Engineer: The target is an archaeal S-adenosylmethionine decarboxylase proenzyme: MMVPRGHHIIGEVFADPEVLDDLEFIREVLLEATGIAGLNVLDVKFHKFEPVGVSGIILISESHVAIHTWPEDGYAAIDIFTCGDVEKCWEAYRHIISRMNVKHHIEMEIKRGLIEDEK

The starting minibinder is: MSETERRFLRLRDRFRNGEVEPIDAMLQFSYLYAMANREGDLRLVEEIIAAIEDFAFAEYLRRRAAQ

Backbone model:
């Protein structure tokens, strides 16, 4: 049986510009999501752009949770990569979507580095 | 070559040379991925994703070795 070495969840979400430009709220939501999902946080970095926009990343043991927003378009890109438990990452993703009151979202999971499953 | 691709290649080189902290590099790679995606540059998207994945896997192995 072939299993992936990594899973990449890629989301494109649409939400209110005010939410997408609120760095403190976005930081709160992402940290909350990693905690609820039981992801082990190693480091955090967020950046506020002028005139609008937020970028943020949380490093976890198996990679990261990241978001980048374009409030002028009501759009955000979310990407979560893991070499570990992808279901925890989906749990975090779903929490983010819910808390940000996302109007419309499209996401996919990309499986990477397929290897033979050995004991 | 697009401005997004130029920024990606420079970041990748600087990171490989130890000139960028891992969290800063990962944040910027993720941002450039999002930019390339919005620009419709699918080849560049794949290259940036591959860089993210290579870095992520290397860090995972490093942390496991330290346990």
């Amino acid at each position: 049986m072939m299993v992936p070495r990594g899973h990449h969840i890629i989301g494109e979400v649409f939400a209110d510009p005010e939410v997408l430009d609120d760095l403190e709220f976005i930081r709160e939501v992402l940290l909350e999501a990693t905690g609820i999902a039981g992801l082990n946080v190693l480091d955090v970095k967020f950046h506020k752009f002028e005139p609008v926009g937020v970028s943020g990343i949380i490093l976890i043991s198996e990679s990261h949770v990241a978001i980048h927003t374009w409030p002028e378009d009501g759009y955000a890109a979310i990407d979560i990569f893991t070499c570990g438990d992808v279901e925890k990452c989906w749990e975090a993703y779903r929490h983010i979507i819910s808390r940000m009151n996302v109007k419309h979202h499209i996401e996919m999971e990309i499986k990477r580095g397929l290897i033979e499953d050995e004991k | 070559m697009s401005e997004t691709e130029r920024r990606f290649l420079r970041l990748r080189d600087r990171f490989r040379n130890g000139e960028v902290e891992p969290i800063d590099a990962m944040l910027q790679f993720s941002y450039l991925y999002a930019m390339a995606n919005r620009e419709g540059d699918l080849r560049l998207v794949e290259e940036i994703i591959a860089a993210i994945e290579d870095f992520a896997f290397a860090e995972y192995l490093r942390r496991r070795a330290a346990q």

Analyst: All structures and binding outcomes here are computed, not measured.

Engineer: The first candidate has M26→I and E53→L. Binder M26 rests against target I57, L59 and H64, while binder E53 touches target F81 and forms a salt bridge with R112. Is binding better after these mutations, or not?

Analyst: It's predicted to be far worse. At position 26, isoleucine reaches only target I57. Leucine still touches F81 and R112 but cannot form the salt bridge, and contacts with target V44, R5 and C83 slip elsewhere. Losing methionine's reach may contribute, though the two effects can't be separated.

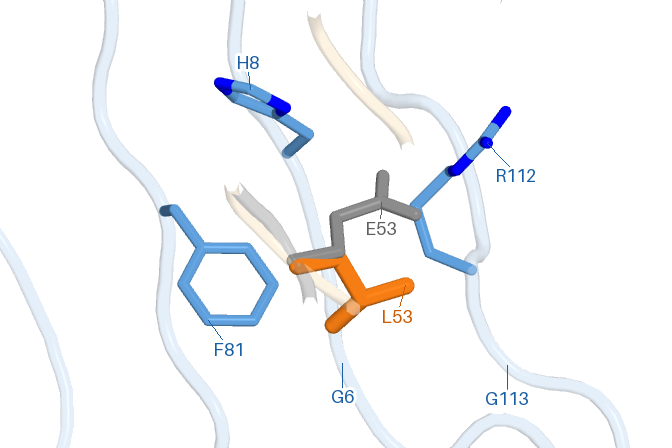
Binder E53→L is shown with the old side chain in gray, the new one in orange, and target residues including H8, F81 and R112 in blue. In every panel, a dashed line is a polar contact in that particular model; the text follows the consensus of the predictions, so the two can differ.

Engineer: Back on the starting design, take M26→Y and I49→Y. The methionine meets target I57, L59 and H64, and the isoleucine meets target H8. Does this pair compromise binding?

Analyst: Yes, predicted binding suffers. Binder Y26 misses target H64. Binder Y49 spreads across target H8, F81 and R112, and the binder's E53 loses its salt bridge. The bulky rings may disturb the fit of their neighbors.

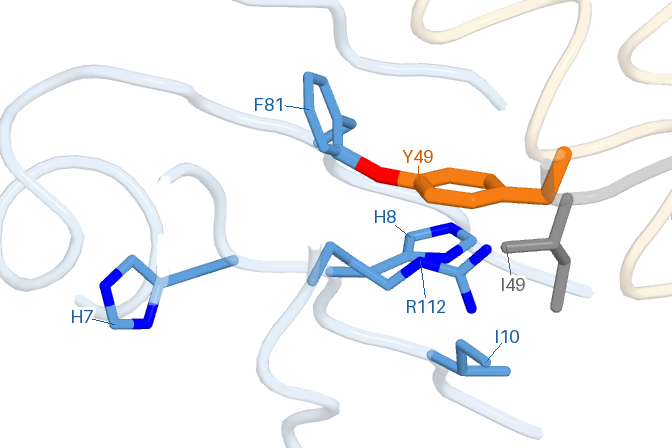
Binder I49→Y is shown with target H8, I10, F81 and R112.

Engineer: Binder A34 lies against target W70. Binder R63 touches target L42 and hydrogen-bonds to the backbone of I60. Does binding survive A34→M and R63→S intact?

Analyst: No, it's expected to weaken. The methionine leaves W70 for target A77 and D79, and binder Y33 picks up target H8 and D79. The serine finds no lasting partner. Plausibly one side chain is too long for its spot and the other too short.

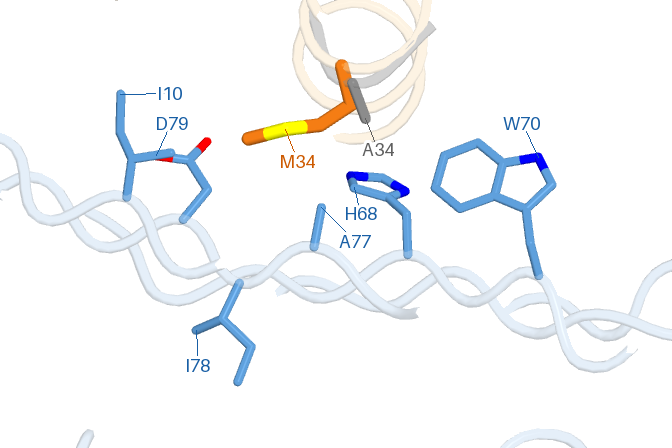
Binder A34→M is shown with target W70, A77 and D79.

Engineer: Binder S30 hydrogen-bonds to target H68 and D79, and binder F57 leans on target R5 and C83. Do S30→T and F57→M render the binder less effective?

Analyst: No, it's predicted to be more effective, and this becomes the current lead. Threonine keeps the hydrogen bond to H68 and nestles against target A66 and D79, while methionine contacts target F81 and C83. Binder L27 also gains target H68, although binder M26 loses target L59 and binder I49 loses target H8. Threonine's extra methyl may fill a small gap, but either mutation could drive the gain.

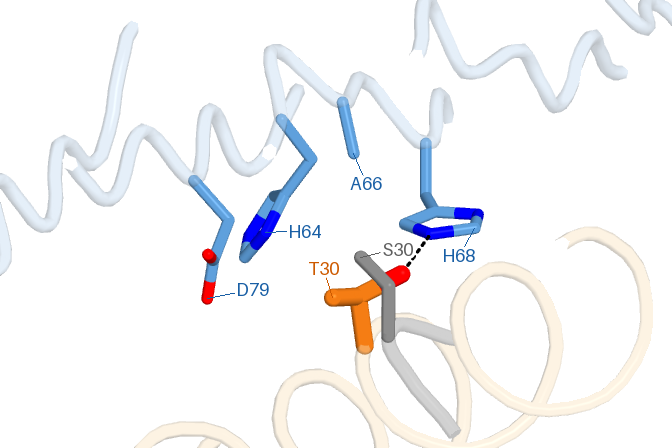
Binder S30→T is shown with target H64, A66, H68 and D79.

Engineer: I'm deciding whether to order I23→F with R38→Q on that background. Binder I23 sits among target D43, V44, K45, I57 and L59. Binder R38 lies along target W70 and Y75 and pairs with D73. Does this candidate bind better or worse than the current lead?

Analyst: Far worse, by prediction. The binder can't be placed reliably, so there are no new contacts to interpret. Phenylalanine may be too bulky for that site, and glutamine lacks the charge for a salt bridge.

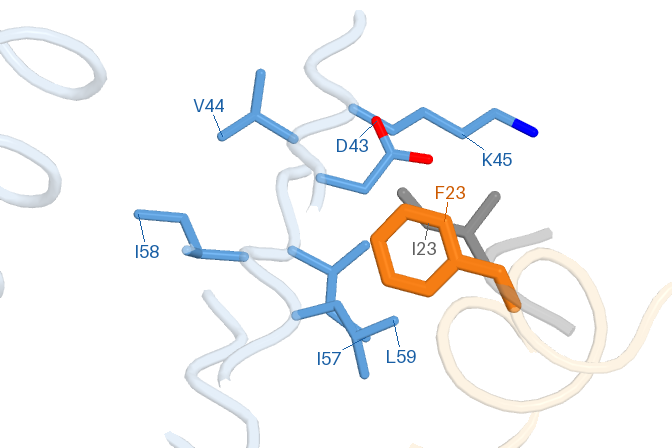
Binder I23→F is shown with target D43, V44, K45, I57 and L59.

Engineer: Binder L27 covers target S55, G56, I57 and H68, with a backbone hydrogen bond to H68. Binder A56 touches target F81. Is L27→V with A56→S likely to gain or lose affinity?

Analyst: Likely to lose it. Valine retains only I57, and binder D24 no longer nestles against target K45. Serine still meets F81. Valine is probably too short to span these strands, and a hydroxyl may suit the aromatic ring poorly.

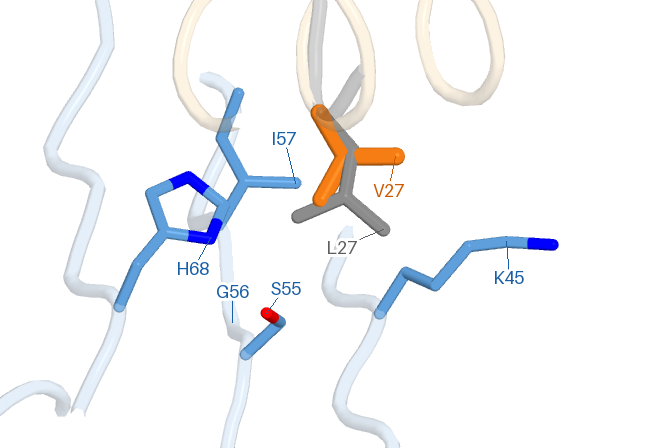
Binder L27→V is shown with target S55, G56, I57 and H68.

Engineer: In the current lead, M26 touches target I57 and H64, and binder R38 engages target W70, Y75 and D73. Is binding better after M26→Y and R38→Y?

Analyst: No, the modelled binding is much worse. Binder Y26 trades H64 for target L59. Binder Y38 keeps Y75 but leaves W70, and a hydrogen bond to D73 replaces the salt bridge. Arginine may fit better because it offers both a long surface for the rings and a charge for the acid, although Y26 also appeared in an earlier setback.

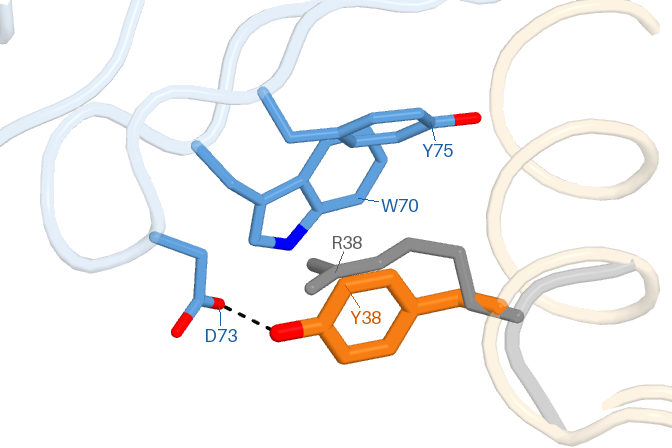
Binder R38→Y is shown with target W70, D73 and Y75.

Engineer: Binder A34 and R38 both touch target W70, and the arginine also reaches Y75 and D73. Do A34→S and R38→M compromise binding relative to the current lead?

Analyst: Yes, severely, according to the prediction. Both new residues still touch W70, and methionine keeps Y75, but the salt bridge to D73 is gone. That suggests packing alone can't replace the charge, though putting a polar serine against tryptophan may also cost something.

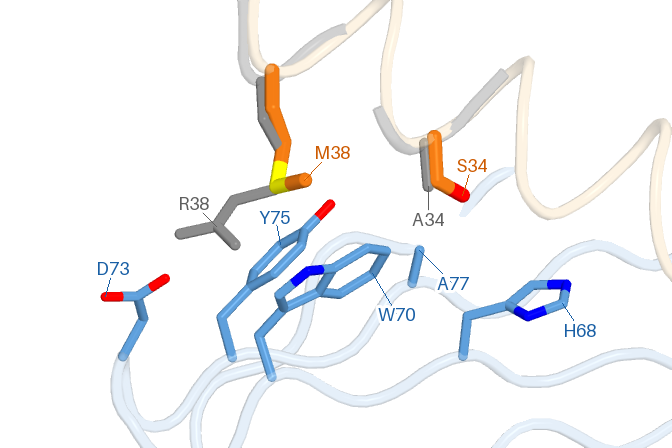
Binder R38→M and A34→S are shown with target W70, D73 and Y75.

Engineer: Binder Y31 rests on target H68 and W70 and has a backbone hydrogen bond to H68. Binder I52 contacts target H8. Does binding survive Y31→D and I52→G intact?

Analyst: No, it's predicted to weaken drastically, and no trustworthy bound arrangement emerges. Both mutations remove packing surface, and aspartate and glycine both tend to destabilize helices, so the binder's own fold may suffer.

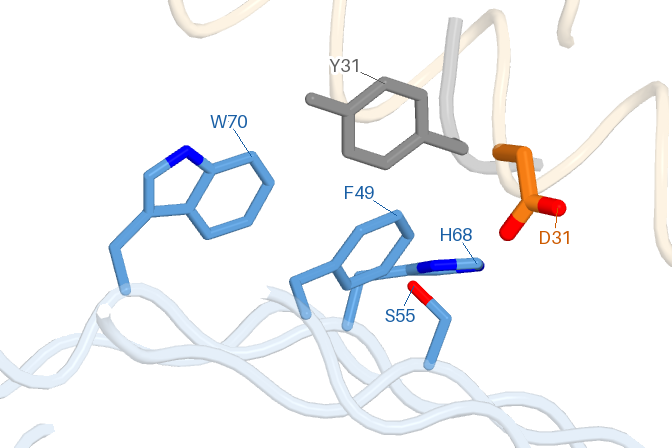
Binder Y31→D is shown with target F49, S55, H68 and W70.

Engineer: Consider L27→N and A56→T. The leucine spans target S55, G56, I57 and H68, and the alanine meets target F81. Do they make the binder less effective?

Analyst: Yes, far less effective in the prediction. Asparagine holds only I57, as valine did. Threonine stays on F81, and binder I49 gains target H8. This again points to leucine's nonpolar reach, but both candidates also changed position 56, so neither isolates it.

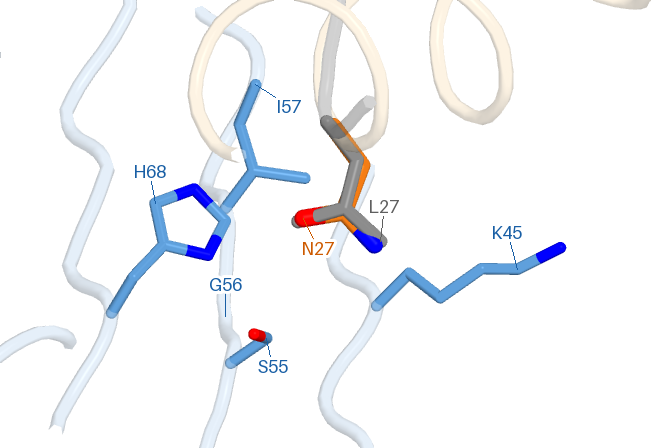
Binder L27→N is shown with target S55, G56, I57 and H68.

Engineer: I'm weighing an order for Y60→V with R63→M. The tyrosine lies against target E62 and C83, and the arginine against target L42. Is this better or worse than the current lead?

Analyst: Worse; computed binding drops. Valine keeps only C83, methionine merely grazes target S61, and binder M26 loses target I57. The end of the binder's third helix seems to lose some of its hold.

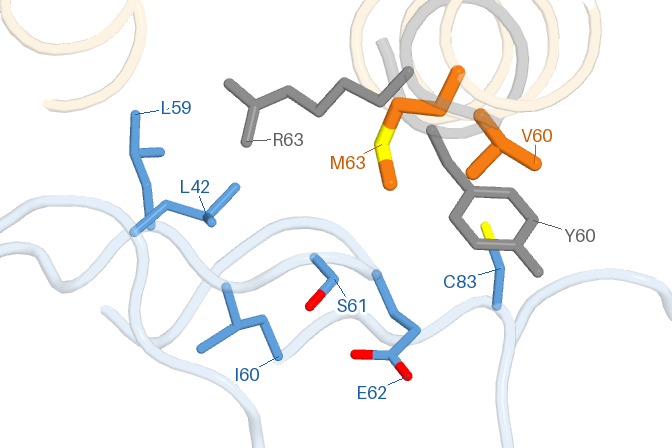
Binder Y60→V and R63→M are shown with target L42, S61, E62 and C83.

Engineer: Binder I23 contacts target D43, V44, K45, I57 and L59. Binder T30 touches target A66 and D79 and hydrogen-bonds to H68. Assess whether I23→T with T30→E is likely to gain or lose affinity.

Analyst: Likely to lose a great deal. The binder's position is too uncertain to read contacts from. Threonine offers less nonpolar surface at position 23, and glutamate would bring a larger, negative side chain next to target D79, which may repel it.

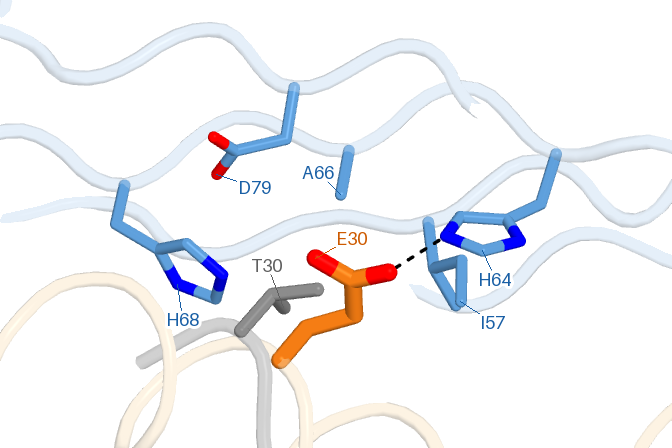
Binder T30→E is shown with target H64, A66, H68 and D79.

Engineer: Binder I49 now touches target I10 and I110. Binder E53 contacts target F81, hydrogen-bonds to H8 and forms a salt bridge with R112. Is binding better after I49→M and E53→D, or not?

Analyst: Not better; it's predicted to be about the same, so the current lead stays. Methionine keeps I110 but loses I10. Aspartate gives up H8 while keeping F81 and the salt bridge. This patch appears to tolerate conservative changes.

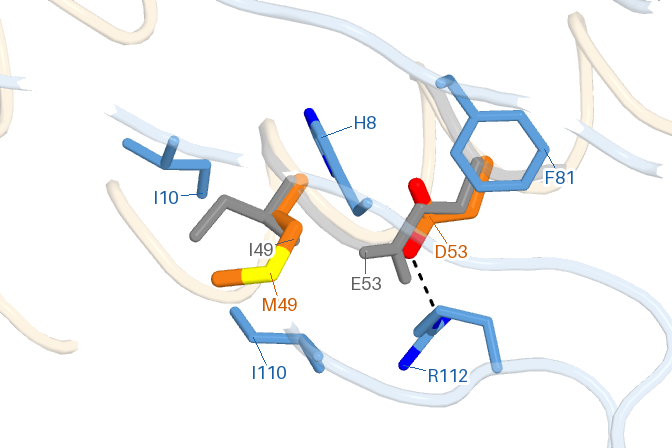
Binder E53→D and I49→M are shown with target H8, I10, F81, I110 and R112.

Engineer: Binder I23 sits between target D43, V44 and K45 on one strand and I57 and L59 on the next. Binder M57 touches target F81 and C83. Do I23→E and M57→V compromise binding?

Analyst: Yes, the predicted loss is large, with no dependable model of the complex. A negative charge probably sits badly among nonpolar side chains and beside D43. Valine's shorter reach could add to the loss.

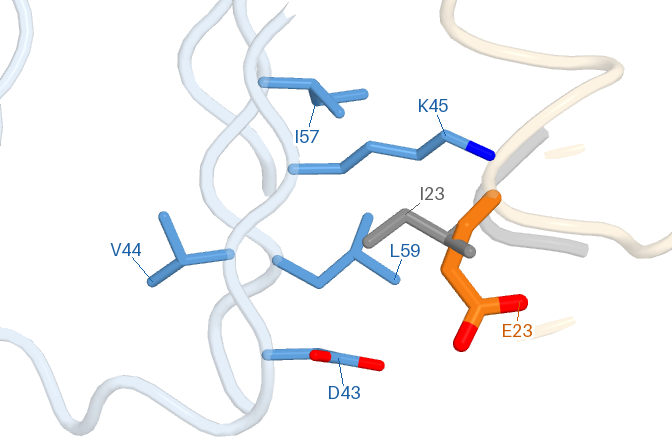
Binder I23→E is shown with target D43, V44, K45, I57 and L59.

Engineer: Binder Y33 rests on target I10, and binder E53 engages target H8, F81 and R112. Does binding survive Y33→K and E53→Y intact?

Analyst: Yes, and it's predicted to improve, so both mutations join the current lead. Lysine forms a salt bridge with target D79. The new tyrosine lies against F81 and R112, giving up glutamate's salt bridge and hydrogen bond, and binder I49 gains target H8. An acid at position 53 is therefore dispensable here. The gain may come from the new charge pair, from a ring suiting phenylalanine and arginine neighbors, or from both.

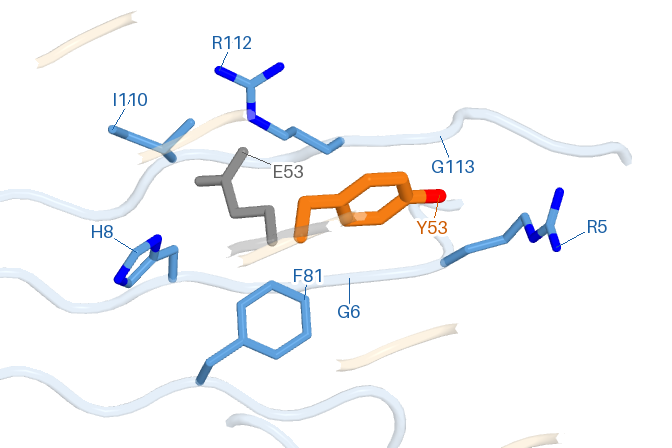
Binder E53→Y is shown with target H8, F81 and R112.

Engineer: On that lead, take Y31→R and Y60→N. The first tyrosine touches target H68 and W70, and the second touches target E62 and C83. Is the binder rendered less effective?

Analyst: No, it's expected to be about equally effective, and the current lead stands. Arginine leaves W70 but keeps H68, including the backbone hydrogen bond. It also reaches target F49 and hydrogen-bonds to target S55. Asparagine retains only C83. The new contacts may offset the lost ones.

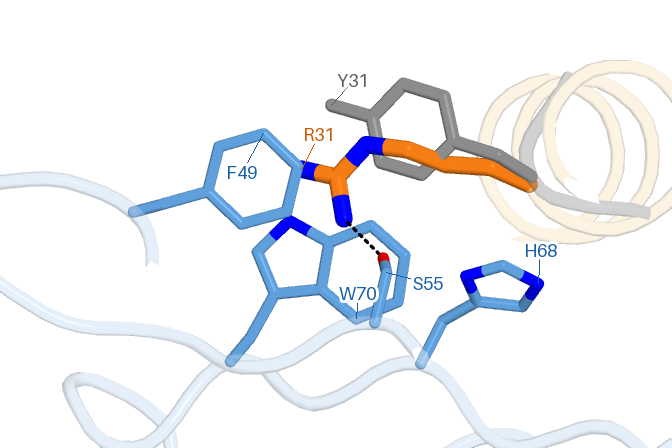
Binder Y31→R is shown with target F49, S55, H68 and W70.

Engineer: I might order I23→Y with Y60→L. The isoleucine contacts target D43, V44, K45, I57 and L59, and the tyrosine contacts target E62 and C83. Does it bind better or worse than the current lead?

Analyst: Worse; predicted binding drops. Binder Y23 touches only L59, and binder T30 loses target H64. Leucine preserves both contacts at position 60, so a poor fit of the ring at 23 is the likelier cause.

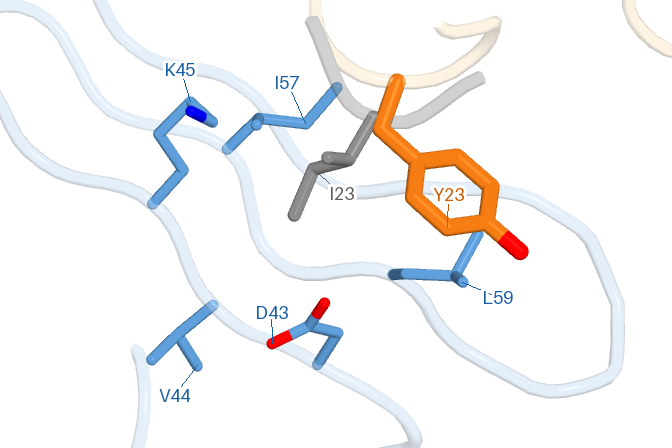
Binder I23→Y is shown with target D43, V44, K45, I57 and L59.

Engineer: Which design comes out best overall?

Analyst: The one carrying S30→T, Y33→K, E53→Y and F57→M. It is predicted to bind far better than the start, with a confidently modelled interface. Its sequence is: MSETERRFLRLRDRFRNGEVEPIDAMLQFTYLKAMANREGDLRLVEEIIAAIYDFAMAEYLRRRAAQ

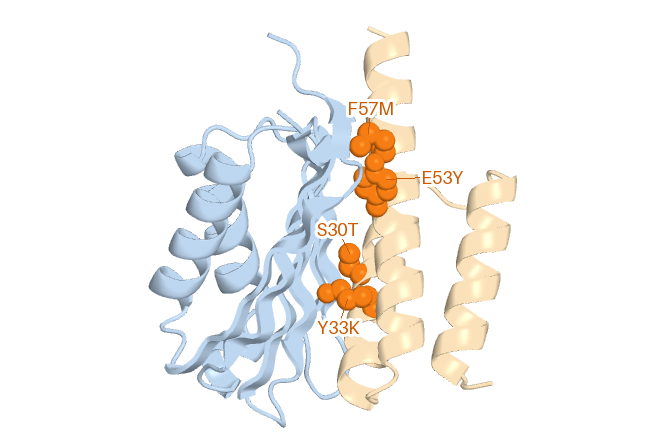
The whole final complex is shown with the target in pale blue, the binder in pale orange, and side chains that differ from the start as orange spheres.

Engineer: What does this target want from a binder?

Analyst: The predictions favor two helices laid across its strands, though mutations always came in pairs, so each position's preference is an inference. On the binder's second helix, they favor nonpolar, nonaromatic I23, M26 and L27 around target I57, a small hydroxyl-bearing T30 by target H68, and a compact A34 against target W70. Positive charges at binder positions 33 and 38 match target D79 and D73. Position 31 accepts tyrosine or arginine, both large enough to lie along target H68.

On the third helix, they favor nonpolar residues at 49 and 52 near target H8, a tyrosine at 53 against target F81 and R112, alanine at 56, and methionine at 57 by target C83. Positions 49, 53 and 60 appear to allow some variation.

They disfavor rings at binder positions 23 and 26, polar residues at 23, shorter side chains at 27, an acid at 30, loss of the charge at 38, and helix-weakening residues within the interface.